The binder, an antibody Fv, covers a short helix and the loop leading into it on its target, a Cro/CI family transcriptional regulator. This surface mixes charged and polar side chains with aromatic and aliphatic ones.

Target: MKKDRAIELLGGTPKKAAEAMGYRAVQTIYLWPDVLPQATADRVMGVVGRMSKPGKRRRRAQPTTQEHGHA

Starting design: VH: QVQLVQSGAEVKKPGSSVKVSCKASGYTFLEYYMSWVRQAPGQGLEWIGGIDPEEGITNYNAKFQGRVTITVDKSTTTAYMELSSLRSEDTAVYFCARLYDLDGKLPMDVWGQGTTVTVSS VL: DIQMTQSPSSLSASVGDRVTITCKASQSISSSLAWYQQKPGKAPKFLIYAASSRASGVPDRFSGSGSGTDFTLTISSLQPEDFATYFCQQLYSSTLTFGQGTKLEIK

The two are predicted to dock like this:
């Protein structure tokens, strides 16, 4: 999974992606490699799946509308 | 106060591996990205890679991908860089450096003293 | 990767001189640039971030400027302790890259 695709799925910005993933600081997203490690990619897909489900709480994030996901 | 103290100099044979340590003190270890930079004799600075110590997520310079492993030990606030399949071109001083968030910019504000690694037959 | 090119590779100057070192990025990096000073046998020392903001304790004679692709480090009145090698680094990409360095020598 490419970093840019993951950011898009997680709200379209590094800040929103950090909030969705529950990262303490946005620097974690800034310093992601261009191609995500498999464990990180799996976590991204799990987060994306939970963002669409009612009653799920992951973080104090304010996600924007998800545009697409190329799973 | 804020300090990064590295392990001592190493002399290695080609084809072996080296593991350099970087002990952090004086700050909250998990809150700052740790990176590794090397400098061959008479040459410039080359970024090797780094790690988010809280999340364990690594990012490597493509030049070193497949030969480098960066890890942390949270209980000892120590980062490690292991470089395998060593060649004479890997002879360098290896530095650890902390990235510090200044207004969304991430300069390397604190550096270790450096570890000289010599690879010779 | 974003390539950083410094000019000149070396220069000779006298105490009291004004010197300027340039750094060019292969693509726009906005103002996401740092400068470091390194003396022989020592680790680099952080000088400037965000192209123009001095780190704590850095003397006023050091100034940085630029945005986009073209950046400068200026030392307004060179002191004996300023003879060193200077590196720029882009802070824009997650693949961190340095300029090749500029060695400042006493004339």
């Amino acid at each position: 999974m490419k970093k840019d695709r993951a950011i898009e799925l997680l709200g379209g910005t590094p800040k929103k992606a950090a909030e969705a993933m529950g990262y303490r600081a946005v620097q974690t997203i800034y310093l992601w490699p261009d191609v995500l490690p498999q464990a990180t990619a799996d976590r991204v897909m799990g987060v994306v799946g939970r963002m669409s489900k009612p009653g799920k709480r992951r973080r104090r994030a304010q996600p924007t509308t998800q545009e697409h996901g190329h799973a | 106060q804020v300090q990064l103290v590295q392990s001592g100099a190493e002399v290695k044979k080609p084809g072996s591996s080296v593991k350099v340590s970087c002990k952090a003190s004086g700050y909250t270890f998990l809150e700052y990205y740790m990176s590794w930079v090397r400098q061959a004799p008479g040459q410039g600075l080359e970024w090797i890679g780094g790690i988010d110590p809280e999340e364990g997520i690594t990012n490597y310079n493509a030049k070193f991908q497949g030969r480098v492993t960066i890890t942390v030990d949270k209980s000892t606030t120590t980062a490690y860089m292991e470089l395998s399949s060593l060649r004479s071109e890997d002879t360098a001083v290896y530095f650890c450096a902390r990235l510090y968030d200044l207004d969304g910019k991430l300069p390397m504000d604190v550096w270790g003293q450096g570890t000289t690694v010599t690879v010779s037959s | 990767d974003i390539q950083m090119t410094q000019s000149p590779s070396s220069l000779s100057a006298s105490v009291g001189d004004r010197v300027t070192i340039t750094c060019k990025a292969s693509q726009s990096i906005s103002s996401s640039l740092a400068w470091y000073q390194q003396k022989p046998g020592k680790a680099p020392k952080f000088l400037i971030y965000a192209a123009s903001s001095r780190a704590s304790g850095v003397p006023d004679r050091f100034s940085g400027s630029g945005s986009g692709t073209d950046f400068t480090l200026t030392i307004s009145s060179l002191q004996p302790e300023d003879f060193a090698t200077y590196f720029c680094q882009q802070l824009y990409s997650s693949t961190l890259t340095f300029g090749q360095g500029t060695k400042l020598e006493i004339k």

All structures and effects on binding described here come from computation, not laboratory measurement. Residues are numbered sequentially along each chain, without an antibody numbering scheme. Each trial is compared with the working design, the best so far, which is initially the starting design.

## Trial 1

Heavy-chain Glu54 forms a salt bridge with target Arg24, heavy-chain Asn59 hydrogen-bonds to the target's Leu31 backbone and touches Pro33, and heavy-chain Leu106 rests against target Gln27 and Leu31. Does heavy-chain E54Y+N59W+L106F leave binding intact?

Result: No, it impairs predicted binding and is dropped. The variant cannot be placed reliably on the target. Lost polar contacts or added bulk may be responsible, but no single mutation can be blamed.

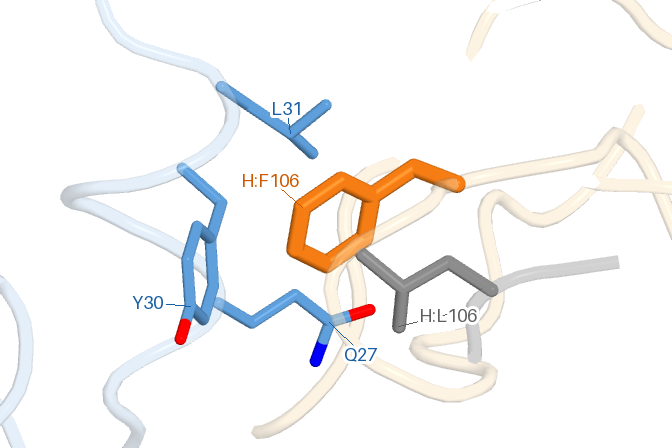
Heavy-chain L106F near target Gln27, Tyr30 and Leu31, with the old side chain gray, the new one orange and target residues blue. Dashes in these pictures mark polar contacts in a single prediction; only those that persist from model to model count as bonds in the text.

## Trial 2

Heavy-chain Tyr100, in CDR-H3, makes no lasting target contact. Imagine a version differing only by Y100A. How would its affinity compare?

Result: Predicted affinity is higher, and Y100A is kept. The binder shifts, and Ala100 makes a backbone hydrogen bond to target Gln27. Heavy-chain Tyr33 gains contact with target Gln27 and Thr28, while losses include heavy-chain Glu54's salt bridge. Removing the ring probably lets the binder settle against the helix.

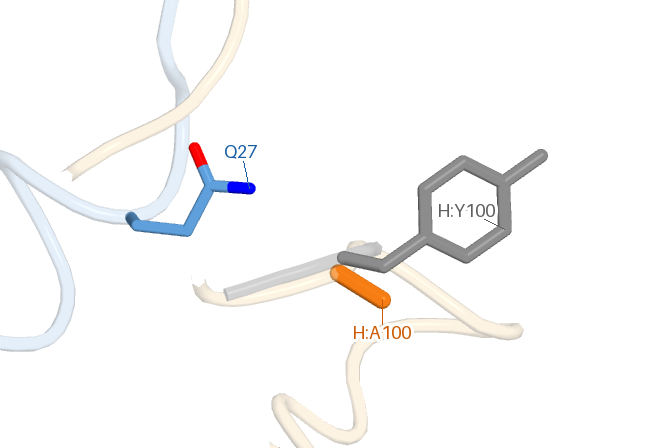
Heavy-chain Y100A beside target Gln27.

## Trial 3

Heavy-chain Leu106 now lies against target Gln27 and Tyr30. Should you expect L106W to boost binding?

Result: No, expect essentially no change, so leucine stays. Tryptophan keeps both contacts and reaches target His68, but the binder moves, gaining contacts through CDR-H2 while losing some at heavy-chain Tyr33. These changes may cancel out.

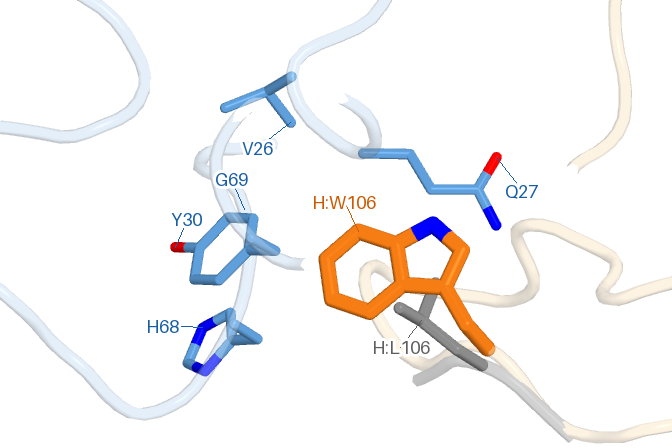
Heavy-chain L106W with target Gln27, Tyr30 and His68.

## Trial 4

Heavy-chain Glu55 touches target Tyr23 and forms a salt bridge with target Arg43. Does E55Q make a better or a worse binder?

Result: A better binder, as modelled, and E55Q is kept. With a shift in pose, glutamine retains the Tyr23 contact and hydrogen-bonds to Arg43. A neutral amide may cost less to withdraw from water beside an aromatic ring than a carboxylate does.

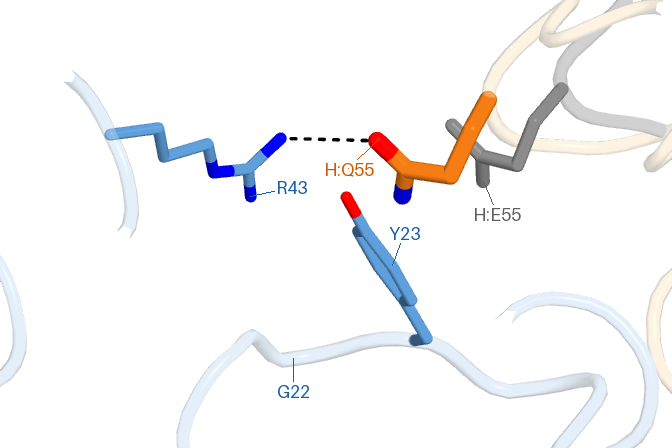
Heavy-chain E55Q with target Gly22, Tyr23 and Arg43.

## Trial 5

Heavy-chain Asp101 sits against target Val26. Does the D101E variant lose affinity?

Result: No, it gains predicted affinity and becomes the working design. Glu101 still touches Val26, adds target Tyr30 and forms a salt bridge with target Lys15. The extra methylene apparently gives the same charge the reach it needs.

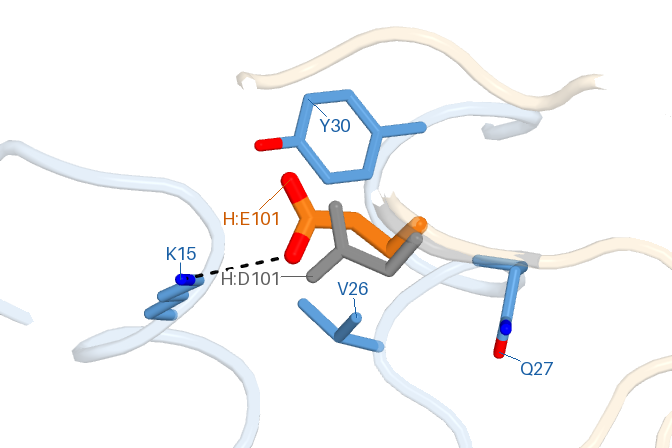
Heavy-chain D101E with target Lys15, Val26 and Tyr30.

## Trial 6

Heavy-chain Glu101 contacts target Lys15, Val26 and Tyr30. Light-chain Ser94 touches target Leu31, which light-chain Leu96 only grazes. Does heavy-chain E101V + light-chain S94W+L96I leave binding intact?

Result: No, predicted binding is severely impaired, and the set is dropped. Val101 meets target Val26, Gln27 and Tyr30 but cannot form the salt bridge. Trp94 still touches target Leu31, while Ile96 has no stable contact. Heavy-chain Asp52 also loses its hydrogen bond to target Thr28. The polar losses are plausible causes, though the mutations' effects cannot be separated.

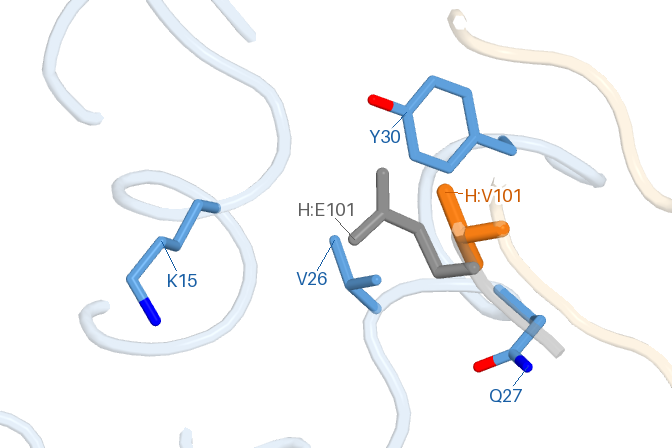
Heavy-chain E101V with target Lys15, Val26, Gln27 and Tyr30.

## Trial 7

Heavy-chain Glu54 now leans on target Arg24 and hydrogen-bonds to its backbone. Picture the working design with only E54D added. How would its affinity compare?

Result: Computed affinity is higher, and E54D is kept. The shorter acid still touches Arg24 but gives up the hydrogen bond, so the contacts do not explain the gain.

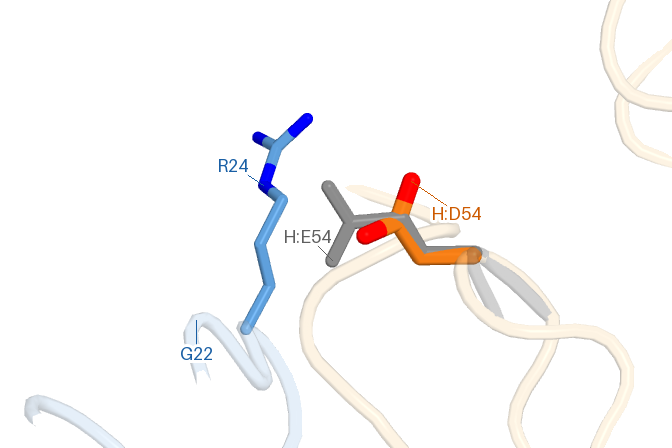
Heavy-chain E54D with target Gly22 and Arg24.

## Trial 8

Heavy-chain Leu30 touches target Arg24, heavy-chain Glu101 engages target Lys15, Val26 and Tyr30, and heavy-chain Gly104 skims that tyrosine. Should you expect heavy-chain L30T+E101D+G104Y to boost binding?

Result: No, expect a steep decline; none is kept. Thr30 adds a hydrogen bond to target Arg24, and Tyr104 lies against target Tyr30 with a backbone hydrogen bond. However, Asp101 loses the salt bridge and most of its packing. Trial 5 suggests that this reversal contributes to the decline.

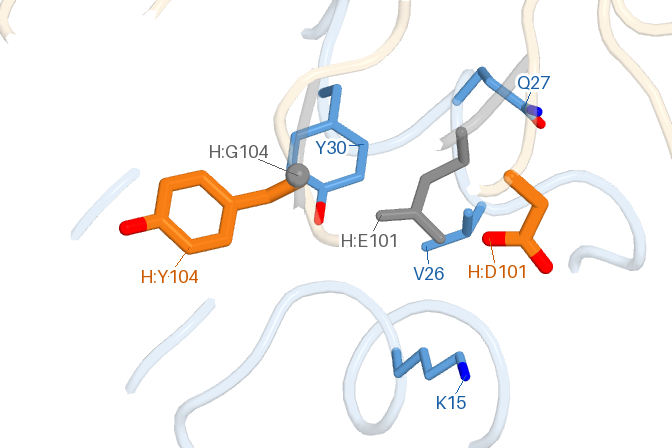
Heavy-chain E101D+G104Y with target Lys15, Val26, Gln27 and Tyr30.

## Trial 9

Heavy-chain Glu31 packs and forms a salt bridge with target Arg24. Heavy-chain Gln55 touches target Tyr23 and hydrogen-bonds to the target's Arg43 and Gly22 backbone, while heavy-chain Ala100 brushes target Gln27. Does heavy-chain E31D+Q55D+A100G make a better or a worse binder?

Result: A much worse binder is predicted, so the working design stands. Asp31 keeps its salt bridge, and Gly100 still brushes target Gln27. Asp55 stays against target Tyr23 but exchanges its hydrogen bonds for a salt bridge with target Arg43. As in Trial 4, an acid may suit this position poorly, though glycine could also loosen CDR-H3.

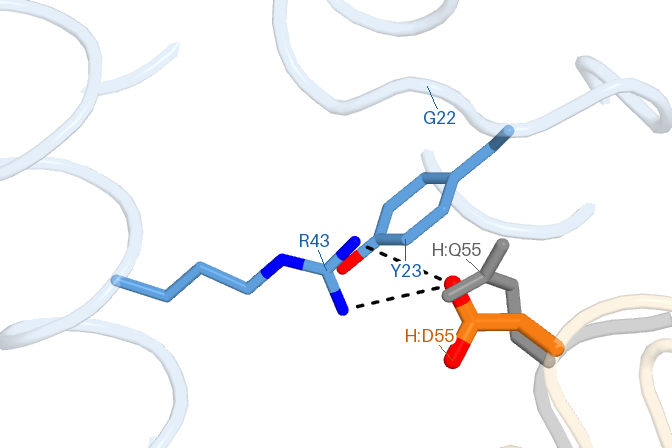
Heavy-chain Q55D with target Gly22, Tyr23 and Arg43.

## Trial 10

Heavy-chain Glu31 lies along target Arg24 and pairs with its charge. Does a variant with E31D alone lose affinity?

Result: No, predicted affinity is preserved, but with no clear gain Glu31 stays. Aspartate loses the packing and keeps the salt bridge, which seems sufficient. The decline in Trial 9 therefore probably arises from the other mutations or their combination.

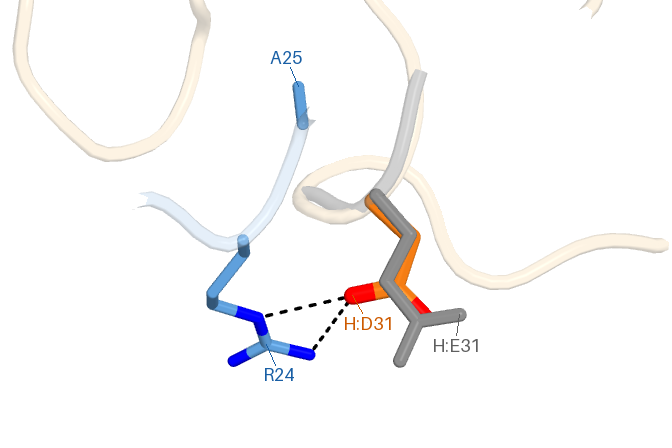
Heavy-chain E31D with target Arg24 and Ala25.

## Trial 11

Heavy-chain Asp54 touches target Arg24, heavy-chain Asn59 grazes target Leu31, and heavy-chain Leu99 makes a backbone hydrogen bond to target Gln27. Does heavy-chain D54Y+N59F+L99Y leave binding intact?

Result: No, modelled binding is greatly impaired, and the set is dropped. No dependable arrangement of the complex emerges. As in Trial 1, aromatics at heavy-chain positions 54 and 59 may crowd the interface, although neither is tested alone.

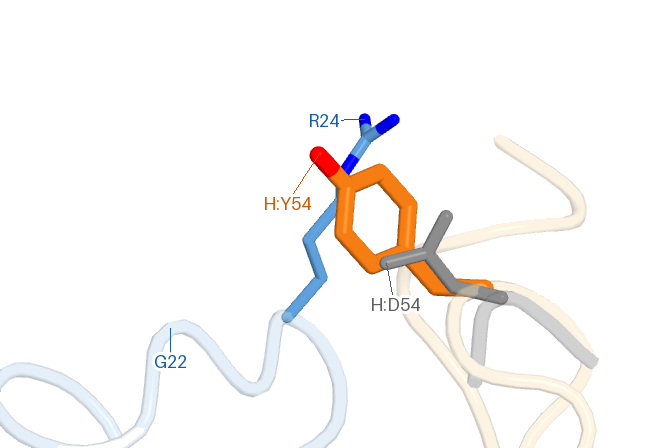
Heavy-chain D54Y with target Gly22 and Arg24.

## Trial 12

Light-chain Ser31, in CDR-L1, has no persistent target contact. Suppose S31N is the only change. How would affinity compare?

Result: Predicted affinity is roughly unchanged, and serine stays. Asparagine also finds no stable partner, probably because the position lies outside the interface.

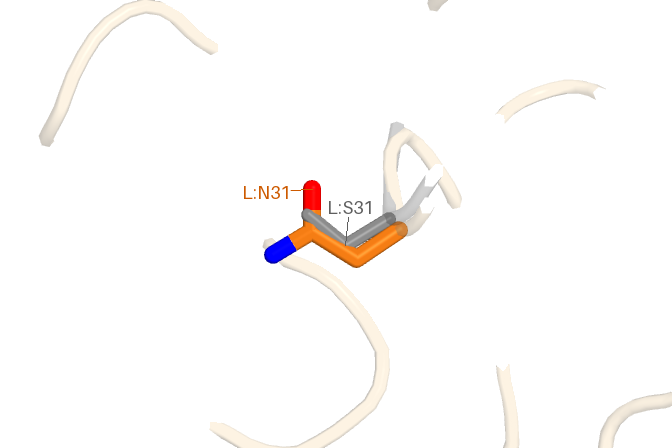
Light-chain S31N, with no target residue near enough to be drawn.

## Trial 13

Heavy-chain Asp52, in CDR-H2, touches and hydrogen-bonds to target Thr28. Should you expect D52L to boost binding?

Result: No, expect a large decline; aspartate stays. Leucine contacts target Gln27, Thr28 and Leu31, but its side chain cannot hydrogen-bond. The binder shifts, and heavy-chain Glu31 loses its salt bridge with target Arg24. Extra nonpolar contact apparently cannot replace these polar links.

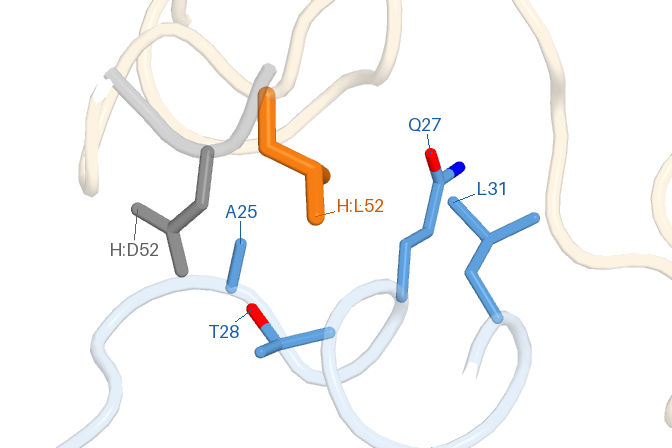
Heavy-chain D52L with target Gln27, Thr28 and Leu31.

## Trial 14

Heavy-chain Leu30 touches target Arg24, heavy-chain Pro107 has no consistent target contact, and light-chain Ser94 meets target Leu31. Does heavy-chain L30V+P107G + light-chain S94L make a better or a worse binder?

Result: A better binder is predicted, and all three are kept. Val30 retains its contact, Gly107 still has none, and Leu94 spans target Leu31 and His68. In the shifted pose, heavy-chain Tyr33 gains a backbone hydrogen bond to target Gln27, and heavy-chain Leu99 nestles against target Gln27 and Leu31. Fuller burial of that target leucine may help, but no one mutation can be credited.

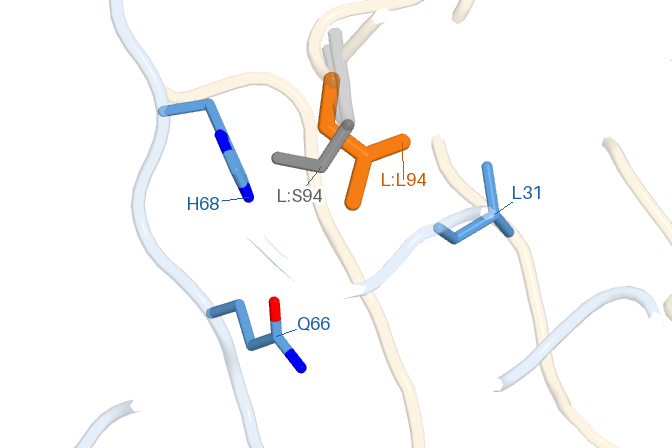
Light-chain S94L with target Leu31, Gln66 and His68.

## Trial 15

Light-chain Thr95 makes only glancing contact with target His68 and Gly69. Does the T95S variant lose affinity?

Result: No, computed affinity is preserved, and the working design keeps threonine. The pose shifts and serine makes no lasting contact, suggesting that those light touches contribute little.

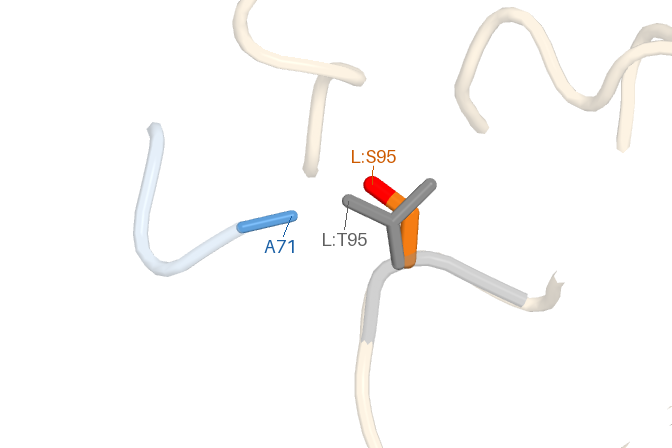
Light-chain T95S with target Ala71.

## What the target wants

The best design comes from Trial 14 and is predicted to bind far better than the start. It carries heavy-chain L30V+E54D+E55Q+Y100A+D101E+P107G and light-chain S94L.

Final design: VH: QVQLVQSGAEVKKPGSSVKVSCKASGYTFVEYYMSWVRQAPGQGLEWIGGIDPDQGITNYNAKFQGRVTITVDKSTTTAYMELSSLRSEDTAVYFCARLAELDGKLGMDVWGQGTTVTVSS VL: DIQMTQSPSSLSASVGDRVTITCKASQSISSSLAWYQQKPGKAPKFLIYAASSRASGVPDRFSGSGSGTDFTLTISSLQPEDFATYFCQQLYSLTLTFGQGTKLEIK

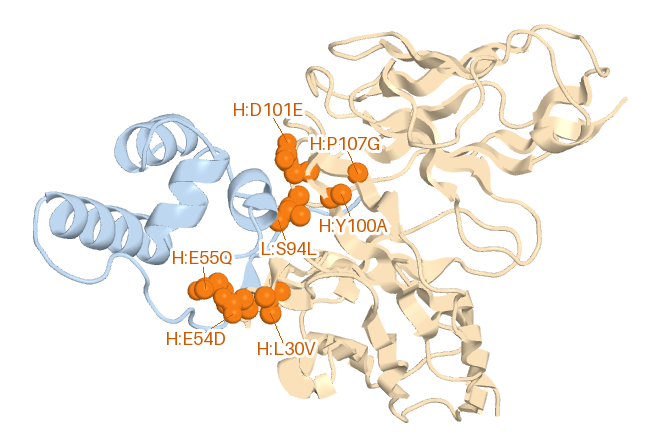
The final complex, with the target pale blue, the binder pale orange and side chains that differ from the start as orange spheres.

Around target Arg24, the predictions favor acids: either glutamate or aspartate at heavy-chain position 31, and aspartate at 54. Beside target Tyr23, they prefer neutral heavy-chain Gln55, which hydrogen-bonds to the target's Gly22 backbone.

Along the helix, they favor heavy-chain Asp52 as a hydrogen-bond partner for target Thr28, a small alanine at heavy-chain position 100, and the longer acid, glutamate, at 101. That glutamate rests on target Val26 and Tyr30, although its salt bridge to target Lys15 is not evident in the final model. Target Leu31 is enclosed by largely nonpolar side chains: heavy-chain Tyr33, Leu99 and Leu106, which also surround target Gln27, and light-chain Leu94 and Leu96.

On the heavy chain, the predictions argue against leucine at 52, an acid at 55, tyrosine at 100 and a shorter side chain at 101. Less certainly, they also disfavor paired aromatics at 54 and 59. An added contact or salt bridge does not by itself ensure higher predicted affinity.